# Side-chain swaps in a minibinder against a Phytophthora sulfhydryl oxidase

A tryptophan marked this site on a Phytophthora sulfhydryl oxidase, lying among leucines and other aromatic residues, with charged side chains nearby. A 68-residue minibinder was modelled against it. All structures and binding effects described here were computed, and none should be taken as an experimental finding.

Target sequence: MGFFTRSMPDKEEKECPVNRETLGNATWALLHTMGLAYPDKPSPEYQAKARTFMETLALLYPCGYCAEDFQKEVAKNPPRVNSRTTFSLWLCEQHNLVSIKLDKPTFECTMANLEERWWTGKPGCQSEK

Starting binder sequence: QRLSDEEKIAQGKKHPDLYAMVAERLLEDGNTEAAEYYKKYLETGDEKYLLRFFKLVRKHFKHSAFFN

In silico complex, binder last:
């Protein structure tokens, strides 16, 4: 129950369910972090599970139109799960596809940029990974 | 967070592969008008077609893009 506990309000503030934007941002944070933690040389079984995870996420994502869109994208361009590098770059490319569909800025997909953004952080951030 | 028209044009020129993939998806989804504007942009270089393409892309995907 701890992570569902309401903050003690300055007054009657209430914790609200996440909206679609916040859910999407949190999902991307999870996925990018998973990519950077992914093994450099995953076993075939690990690769199969990562592929299944991405396919299942596309099925279960709690926005029906979003889920259908991602299912189409995954079918056309399956996750590149053979290494940490290919999987991280694949996730970055999928994120950029969403960004351009929504008129948002793209990210420069390099491992150095992804590591800084999602793993090590800029100077002044502390990474516990 | 949304880009200005000038920023969208610059991004379209930076990522031709991504926008080609989007145009392909538009055709698959039956939005031939939107895909045709991208084709006209490629044929003429006229940025007004690219801006029309972006408008139709946003309209097509505004409720369905993954992780909106």

The binder's tail placed Phe67 against the target's Trp28. Its second helix lay across the target's Leu97 and Ile100 and a charged patch of Asp69, Lys72, Glu73 and Lys76. Its fourth helix met the target's Lys101 to Asp103, while its N-terminal region followed the target loop from Asp103 to Thr106. Every swap was made in the binder, and each mutant was compared with the parent sequence, meaning the best design up to that point.

## Phe61→Met

As a result of Phe61→Met, predicted affinity fell steeply. In the fourth helix, methionine still rested on the target's Lys101, as phenylalanine had. However, the binder's Glu24 and Arg25 lost salt bridges to the target's Lys76 and Asp69, although its Arg58 gained one to Asp103. A flexible chain may have braced the interface less well than a rigid ring.

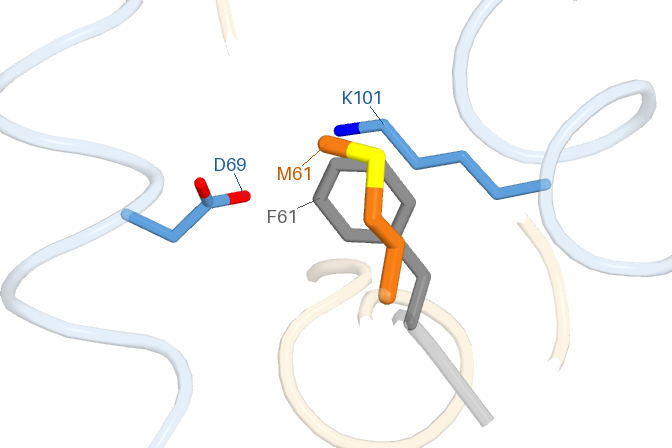
Phe61→Met near the target's Asp69 and Lys101, with the old side chain gray, the new one orange and target residues blue. Each close-up shows one of several predicted models, with close polar atoms joined by dashes; only those that persist from model to model count as bonds in the text.

## Phe61→Val

Modelling placed Phe61→Val far below the parent sequence. Valine also reached the target's Lys101, but the same two salt bridges disappeared, and the binder's Asp29 came near the like-charged target Asp69. Merely touching the lysine with a nonpolar group was apparently insufficient, so the starting sequence remained the parent.

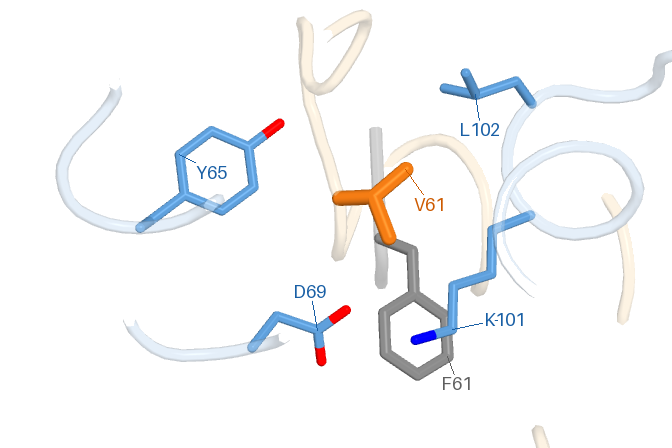
Phe61→Val beside the target's Tyr65, Asp69, Lys101 and Leu102.

## Met21→Gln

The computed verdict on Met21→Gln was favorable. Methionine in the second helix had leaned on the target's Leu97, which the more polar glutamine only grazed. Elsewhere, the binder's Phe66 gained packing against the target's Asp69, Glu73 and Gln94, while its Arg2 lost packing against Asp103. The tail may have settled better, but the local contacts did not explain the gain. This mutant became the parent sequence.

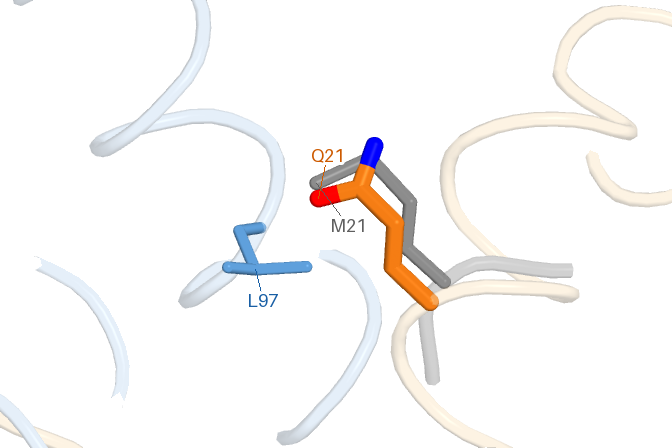
Met21→Gln next to the target's Leu97.

## Phe66→Ala

Phe66→Ala tended to leave predicted binding alone. This tail phenylalanine had touched the target's Trp28, Asp69, Phe70, Glu73, Gln94 and Val98. Alanine kept only the Phe70 contact and a backbone hydrogen bond to Asp69. Extensive as its contacts looked, the ring seemed dispensable. The swap was not adopted at this stage.

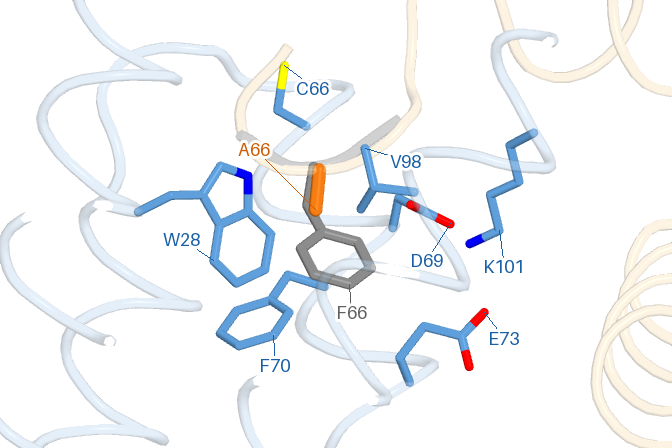
Phe66→Ala among target residues including Trp28, Asp69, Phe70 and Val98.

## Arg2→Phe + Leu18→Phe + Arg25→Tyr

With Arg2→Phe + Leu18→Phe + Arg25→Tyr, the binder ranked far below the parent sequence in predicted binding. No reliable bound arrangement emerged. In the parent, Arg2 had only brushed the target, Leu18 had lain against the target's Asn96 and Ile100, and Arg25 had paired with its Asp69 and Glu73. Tyrosine could not supply those salt bridges, but the loss could not be assigned to any one swap.

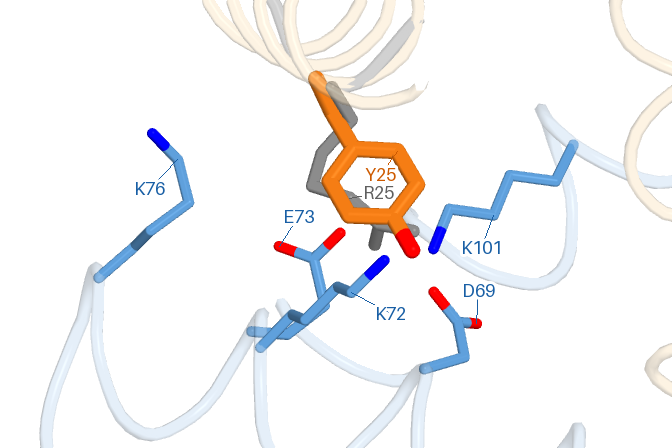
Arg25→Tyr, with the mutant laid onto the earlier design's pose, near the target's Asp69, Lys72, Glu73, Lys76 and Lys101.

## Lys8→Arg + Phe66→Ala + Asn68→Gln

When the binder carried Lys8→Arg + Phe66→Ala + Asn68→Gln, its predicted affinity rose. In the first helix, Arg8 added a salt bridge to the target's Asp103, where lysine had only made packing contact. The terminal Gln68 kept asparagine's contacts with the target's Arg20 and Leu102 and added a hydrogen bond to Arg20. Ala66 behaved as before, and the binder's Leu3 lost a backbone hydrogen bond to the target's Asp103.

Since Phe66→Ala alone had been neutral, the new polar contacts were plausible contributors, though neither was tested separately. All three swaps were carried forward.

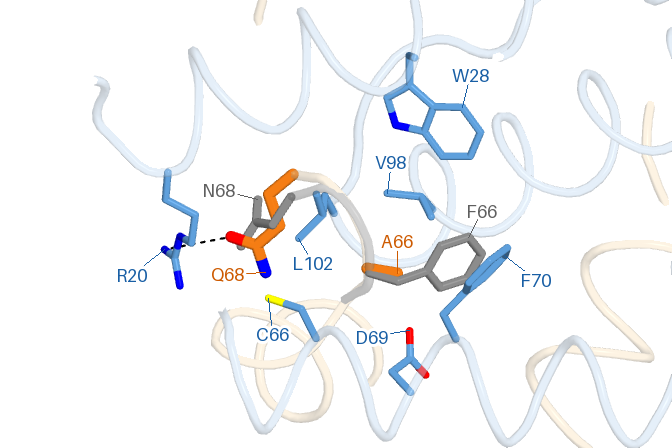
Phe66→Ala and Asn68→Gln with target residues including Arg20, Trp28, Asp69, Phe70 and Leu102.

## His63→Asp

After His63→Asp, predicted affinity held steady. This tail histidine had skimmed the target's Arg20, Tyr65 and Cys66, whereas aspartate formed a salt bridge and a backbone hydrogen bond with Arg20. The cost of drawing charged groups away from water may have cancelled the benefit. His63 stayed.

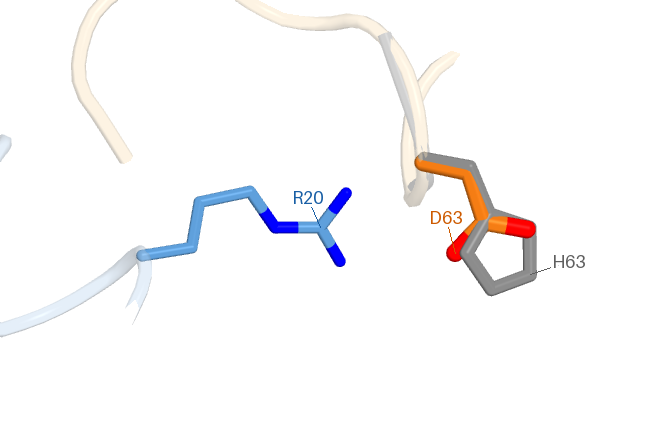
His63→Asp facing the target's Arg20.

## Ala65→Asp

Modelling put Ala65→Asp far beneath the parent sequence. The tail alanine had nestled against the target's Lys101 and Leu102. Aspartate left both and made only glancing contact with the target's Arg20 and Cys66, while the binder's Val57 also lost hold of Lys101. A larger, charged group probably could not occupy the methyl group's place, and the swap was dropped.

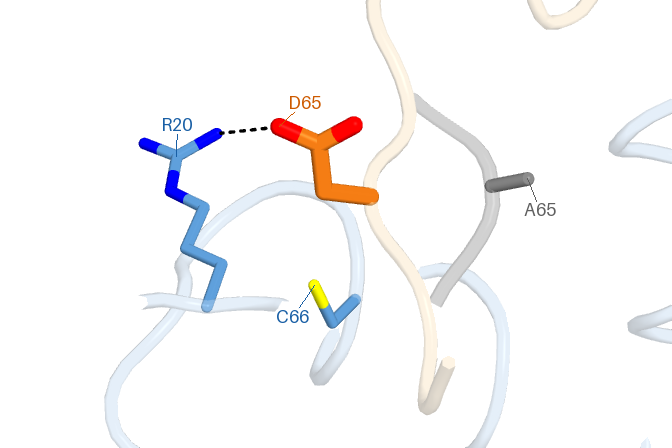
Ala65→Asp, with the old binder laid onto the new pose, near the target's Arg20 and Cys66.

## Phe54→Ile

Phe54→Ile was computed to be beneficial. Phenylalanine at this fourth-helix position had made no lasting contact with the target, but isoleucine packed against the target's Asp103. The compact, branched side chain may have fitted better beside that loop residue. This mutant became the parent sequence.

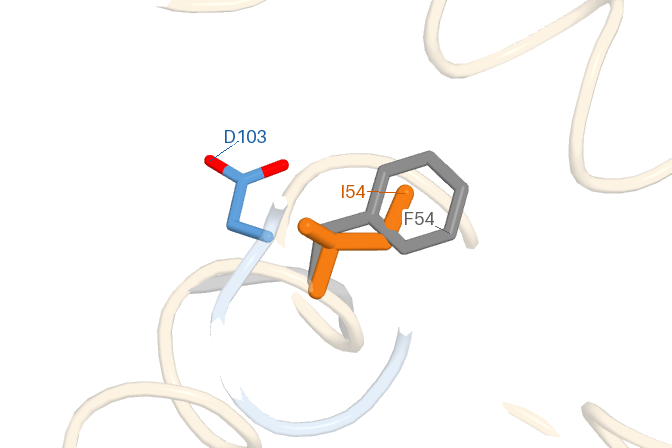
Phe54→Ile beside the target's Asp103.

## Phe61→Arg

Phe61→Arg greatly worsened predicted binding. Arginine touched the target's Leu102 instead of Lys101, and the binder's Arg25 and Glu28 lost packing against the target's Lys76. Repulsion from Lys101 may have contributed, but uncharged methionine and valine had also fared badly. The simpler inference was that the position needed the ring's size and shape, and Phe61 was retained.

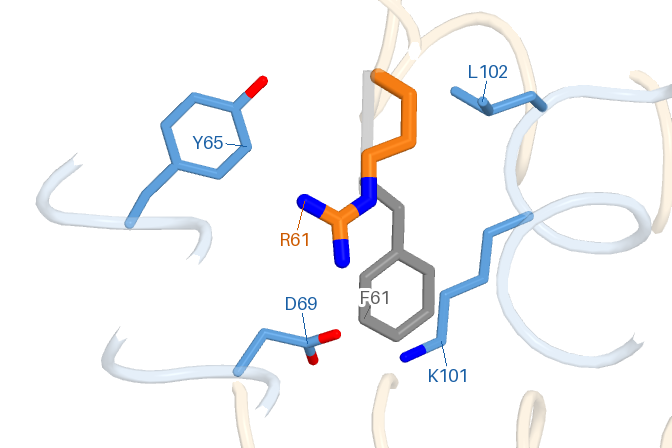
Phe61→Arg among the target's Tyr65, Asp69, Lys101 and Leu102.

## Gln68→Asp

With Gln68→Asp, the binder ranked alongside the parent sequence in predicted binding. The terminal residue gave up its packing on the target's Arg20 and Leu102 for a salt bridge to Lys104. The exchange appeared roughly even, and glutamine stayed.

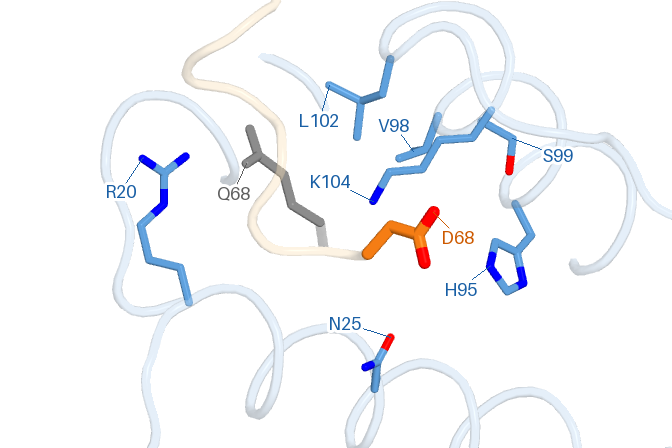
Gln68→Asp with target residues including Arg20, Leu102 and Lys104.

## Asp29→Ser + Phe61→Met + Ala65→Lys

Once the binder carried Asp29→Ser + Phe61→Met + Ala65→Lys, its predicted affinity dropped sharply. Ser29, in the second helix, lost aspartate's salt bridge to the target's Lys72. Met61 touched the target's Tyr65, Lys101 and Leu102, while Lys65 left the latter two for Arg20. The binder's Glu24 and Arg25 again lost salt bridges to the target's Lys76 and Asp69.

Phe61→Met had been very damaging alone in an earlier parent, so the other swaps could not be judged individually. None was kept.

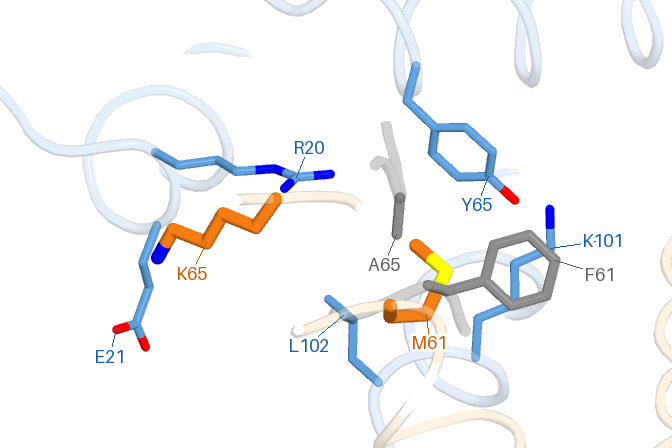
Ala65→Lys and Phe61→Met, with the old binder laid onto the new pose, near the target's Arg20, Glu21, Tyr65, Lys101 and Leu102.

## Gln68→Arg

Following Gln68→Arg, predicted affinity was essentially unchanged. Arginine lost glutamine's packing on the target's Arg20 and Leu102 and sat near the like charge of Arg20. Since either charge was tolerated, the chain's last residue probably contributed little. The parent sequence stood.

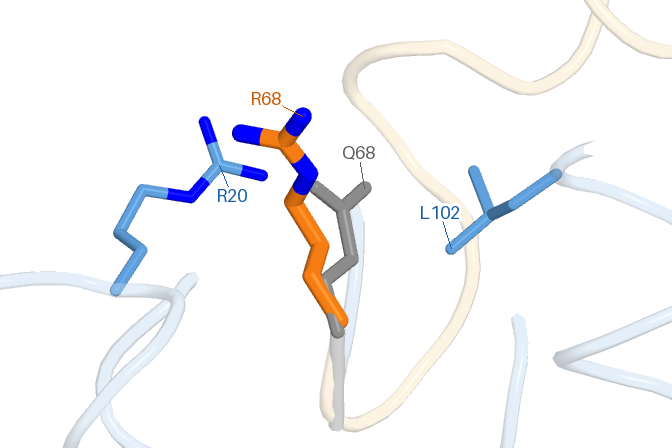
Gln68→Arg near the target's Arg20 and Leu102.

## Glu28→Gln

Modelling placed Glu28→Gln level with the parent sequence. This second-helix glutamate had packed against the target's Lys76 and formed a salt bridge with it, whereas glutamine merely brushed Lys72. The binder's Glu24 also paired with Lys76, perhaps making a second acid redundant. The swap was not adopted.

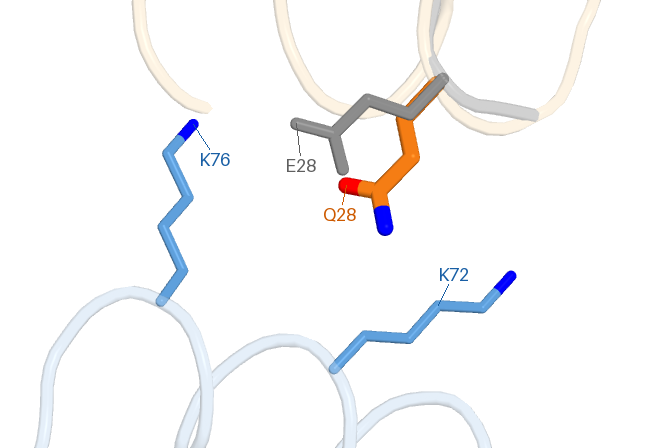
Glu28→Gln near the target's Lys72 and Lys76.

## Ile54→Val

The computed effect of Ile54→Val was negligible. Valine, one carbon smaller, preserved the packing against the target's Asp103. Either compact branched residue seemed to serve, and isoleucine remained.

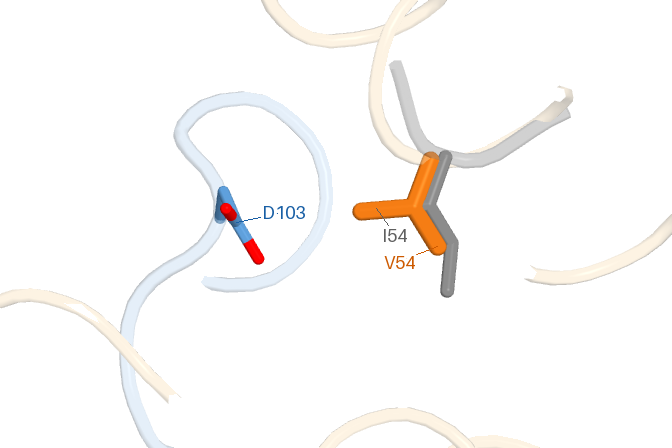
Ile54→Val against the target's Asp103.

## Arg25→Lys

Arg25→Lys tended to weaken predicted binding. Lysine kept the salt bridge to the target's Asp69 but lost the one to Glu73, along with packing on Lys72, Glu73 and Lys76. The binder's Ala66 also lost its backbone hydrogen bond to Asp69. Arginine's broad guanidinium group probably spanned the two acids as a single amine could not, and Arg25 was retained.

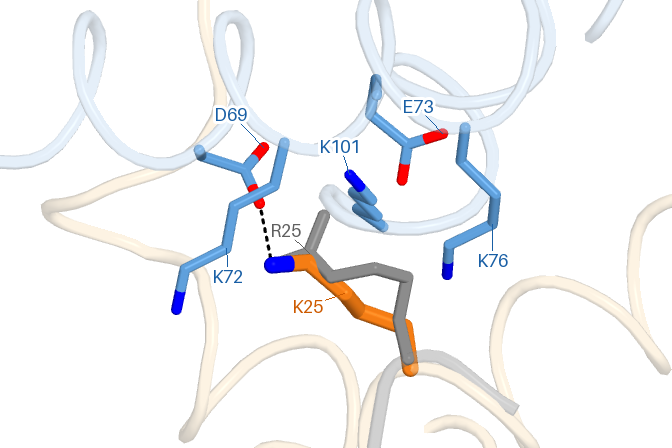
Arg25→Lys amid the target's Asp69, Lys72, Glu73, Lys76 and Lys101.

## Phe67→Ile

With Phe67→Ile, predicted binding was about equal to that of the parent sequence. Isoleucine no longer reached the target's Leu31 and Leu57, but it gained Gly24 and kept Thr27, Trp28, Tyr61 and Phe70, as well as the backbone hydrogen bond to Trp28. This nonpolar pocket apparently did not require an aromatic occupant. Phenylalanine stayed.

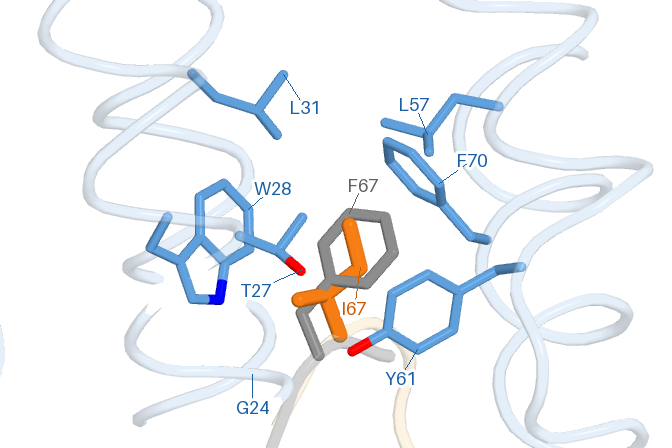
Phe67→Ile among the target's Gly24, Thr27, Trp28, Leu31, Leu57, Tyr61 and Phe70.

## The resulting design

The best design overall carried Lys8→Arg + Met21→Gln + Phe54→Ile + Phe66→Ala + Asn68→Gln. It ranked far above the starting binder in predicted binding, and its interface was modelled with confidence.

Final binder sequence: QRLSDEERIAQGKKHPDLYAQVAERLLEDGNTEAAEYYKKYLETGDEKYLLRFIKLVRKHFKHSAAFQ

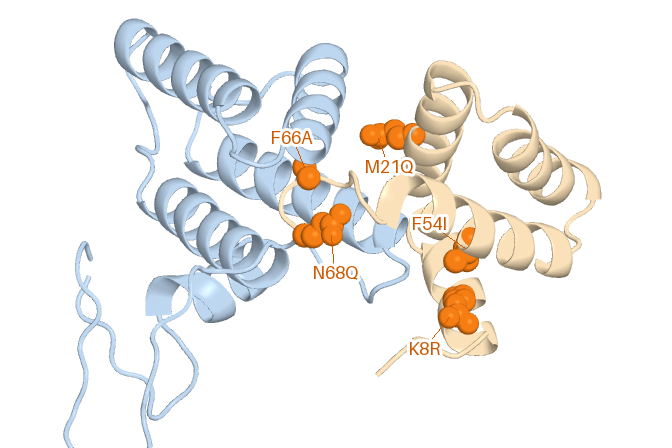
The whole final complex, with the target pale blue, the binder pale orange and the side chains that differ from the start as orange spheres.

## What this target wants from a binder

The predictions favored phenylalanine at binder position 61, against the target's Lys101, and a small alanine at 65, against Lys101 and Leu102. They favored arginine at 25 to span the target's Asp69 and Glu73, and isoleucine or valine at 54 beside its Asp103. Glutamine was preferred to methionine at 21, for unclear reasons. Arg8 paired with the target's Asp103, although its benefit was never isolated.

The pocket at the target's Trp28 accepted phenylalanine or isoleucine at binder position 67. The binder's Leu18, Tyr19 and Val22 covered the target's Ile100, and its Gln11 and His15 hydrogen-bonded to Thr106, but none of these was tested alone. Binder positions 28, 63, 66 and 68 tolerated the swaps tried, and new salt bridges at 63 and 68 brought no predicted gain.

The predictions argued against methionine, valine or arginine at 61, aspartate and possibly lysine at 65, lysine at 25, and aromatic residues placed together at 2, 18 and 25. On this surface, they favored side chains of the appropriate shape over added charge or a longer list of contacts.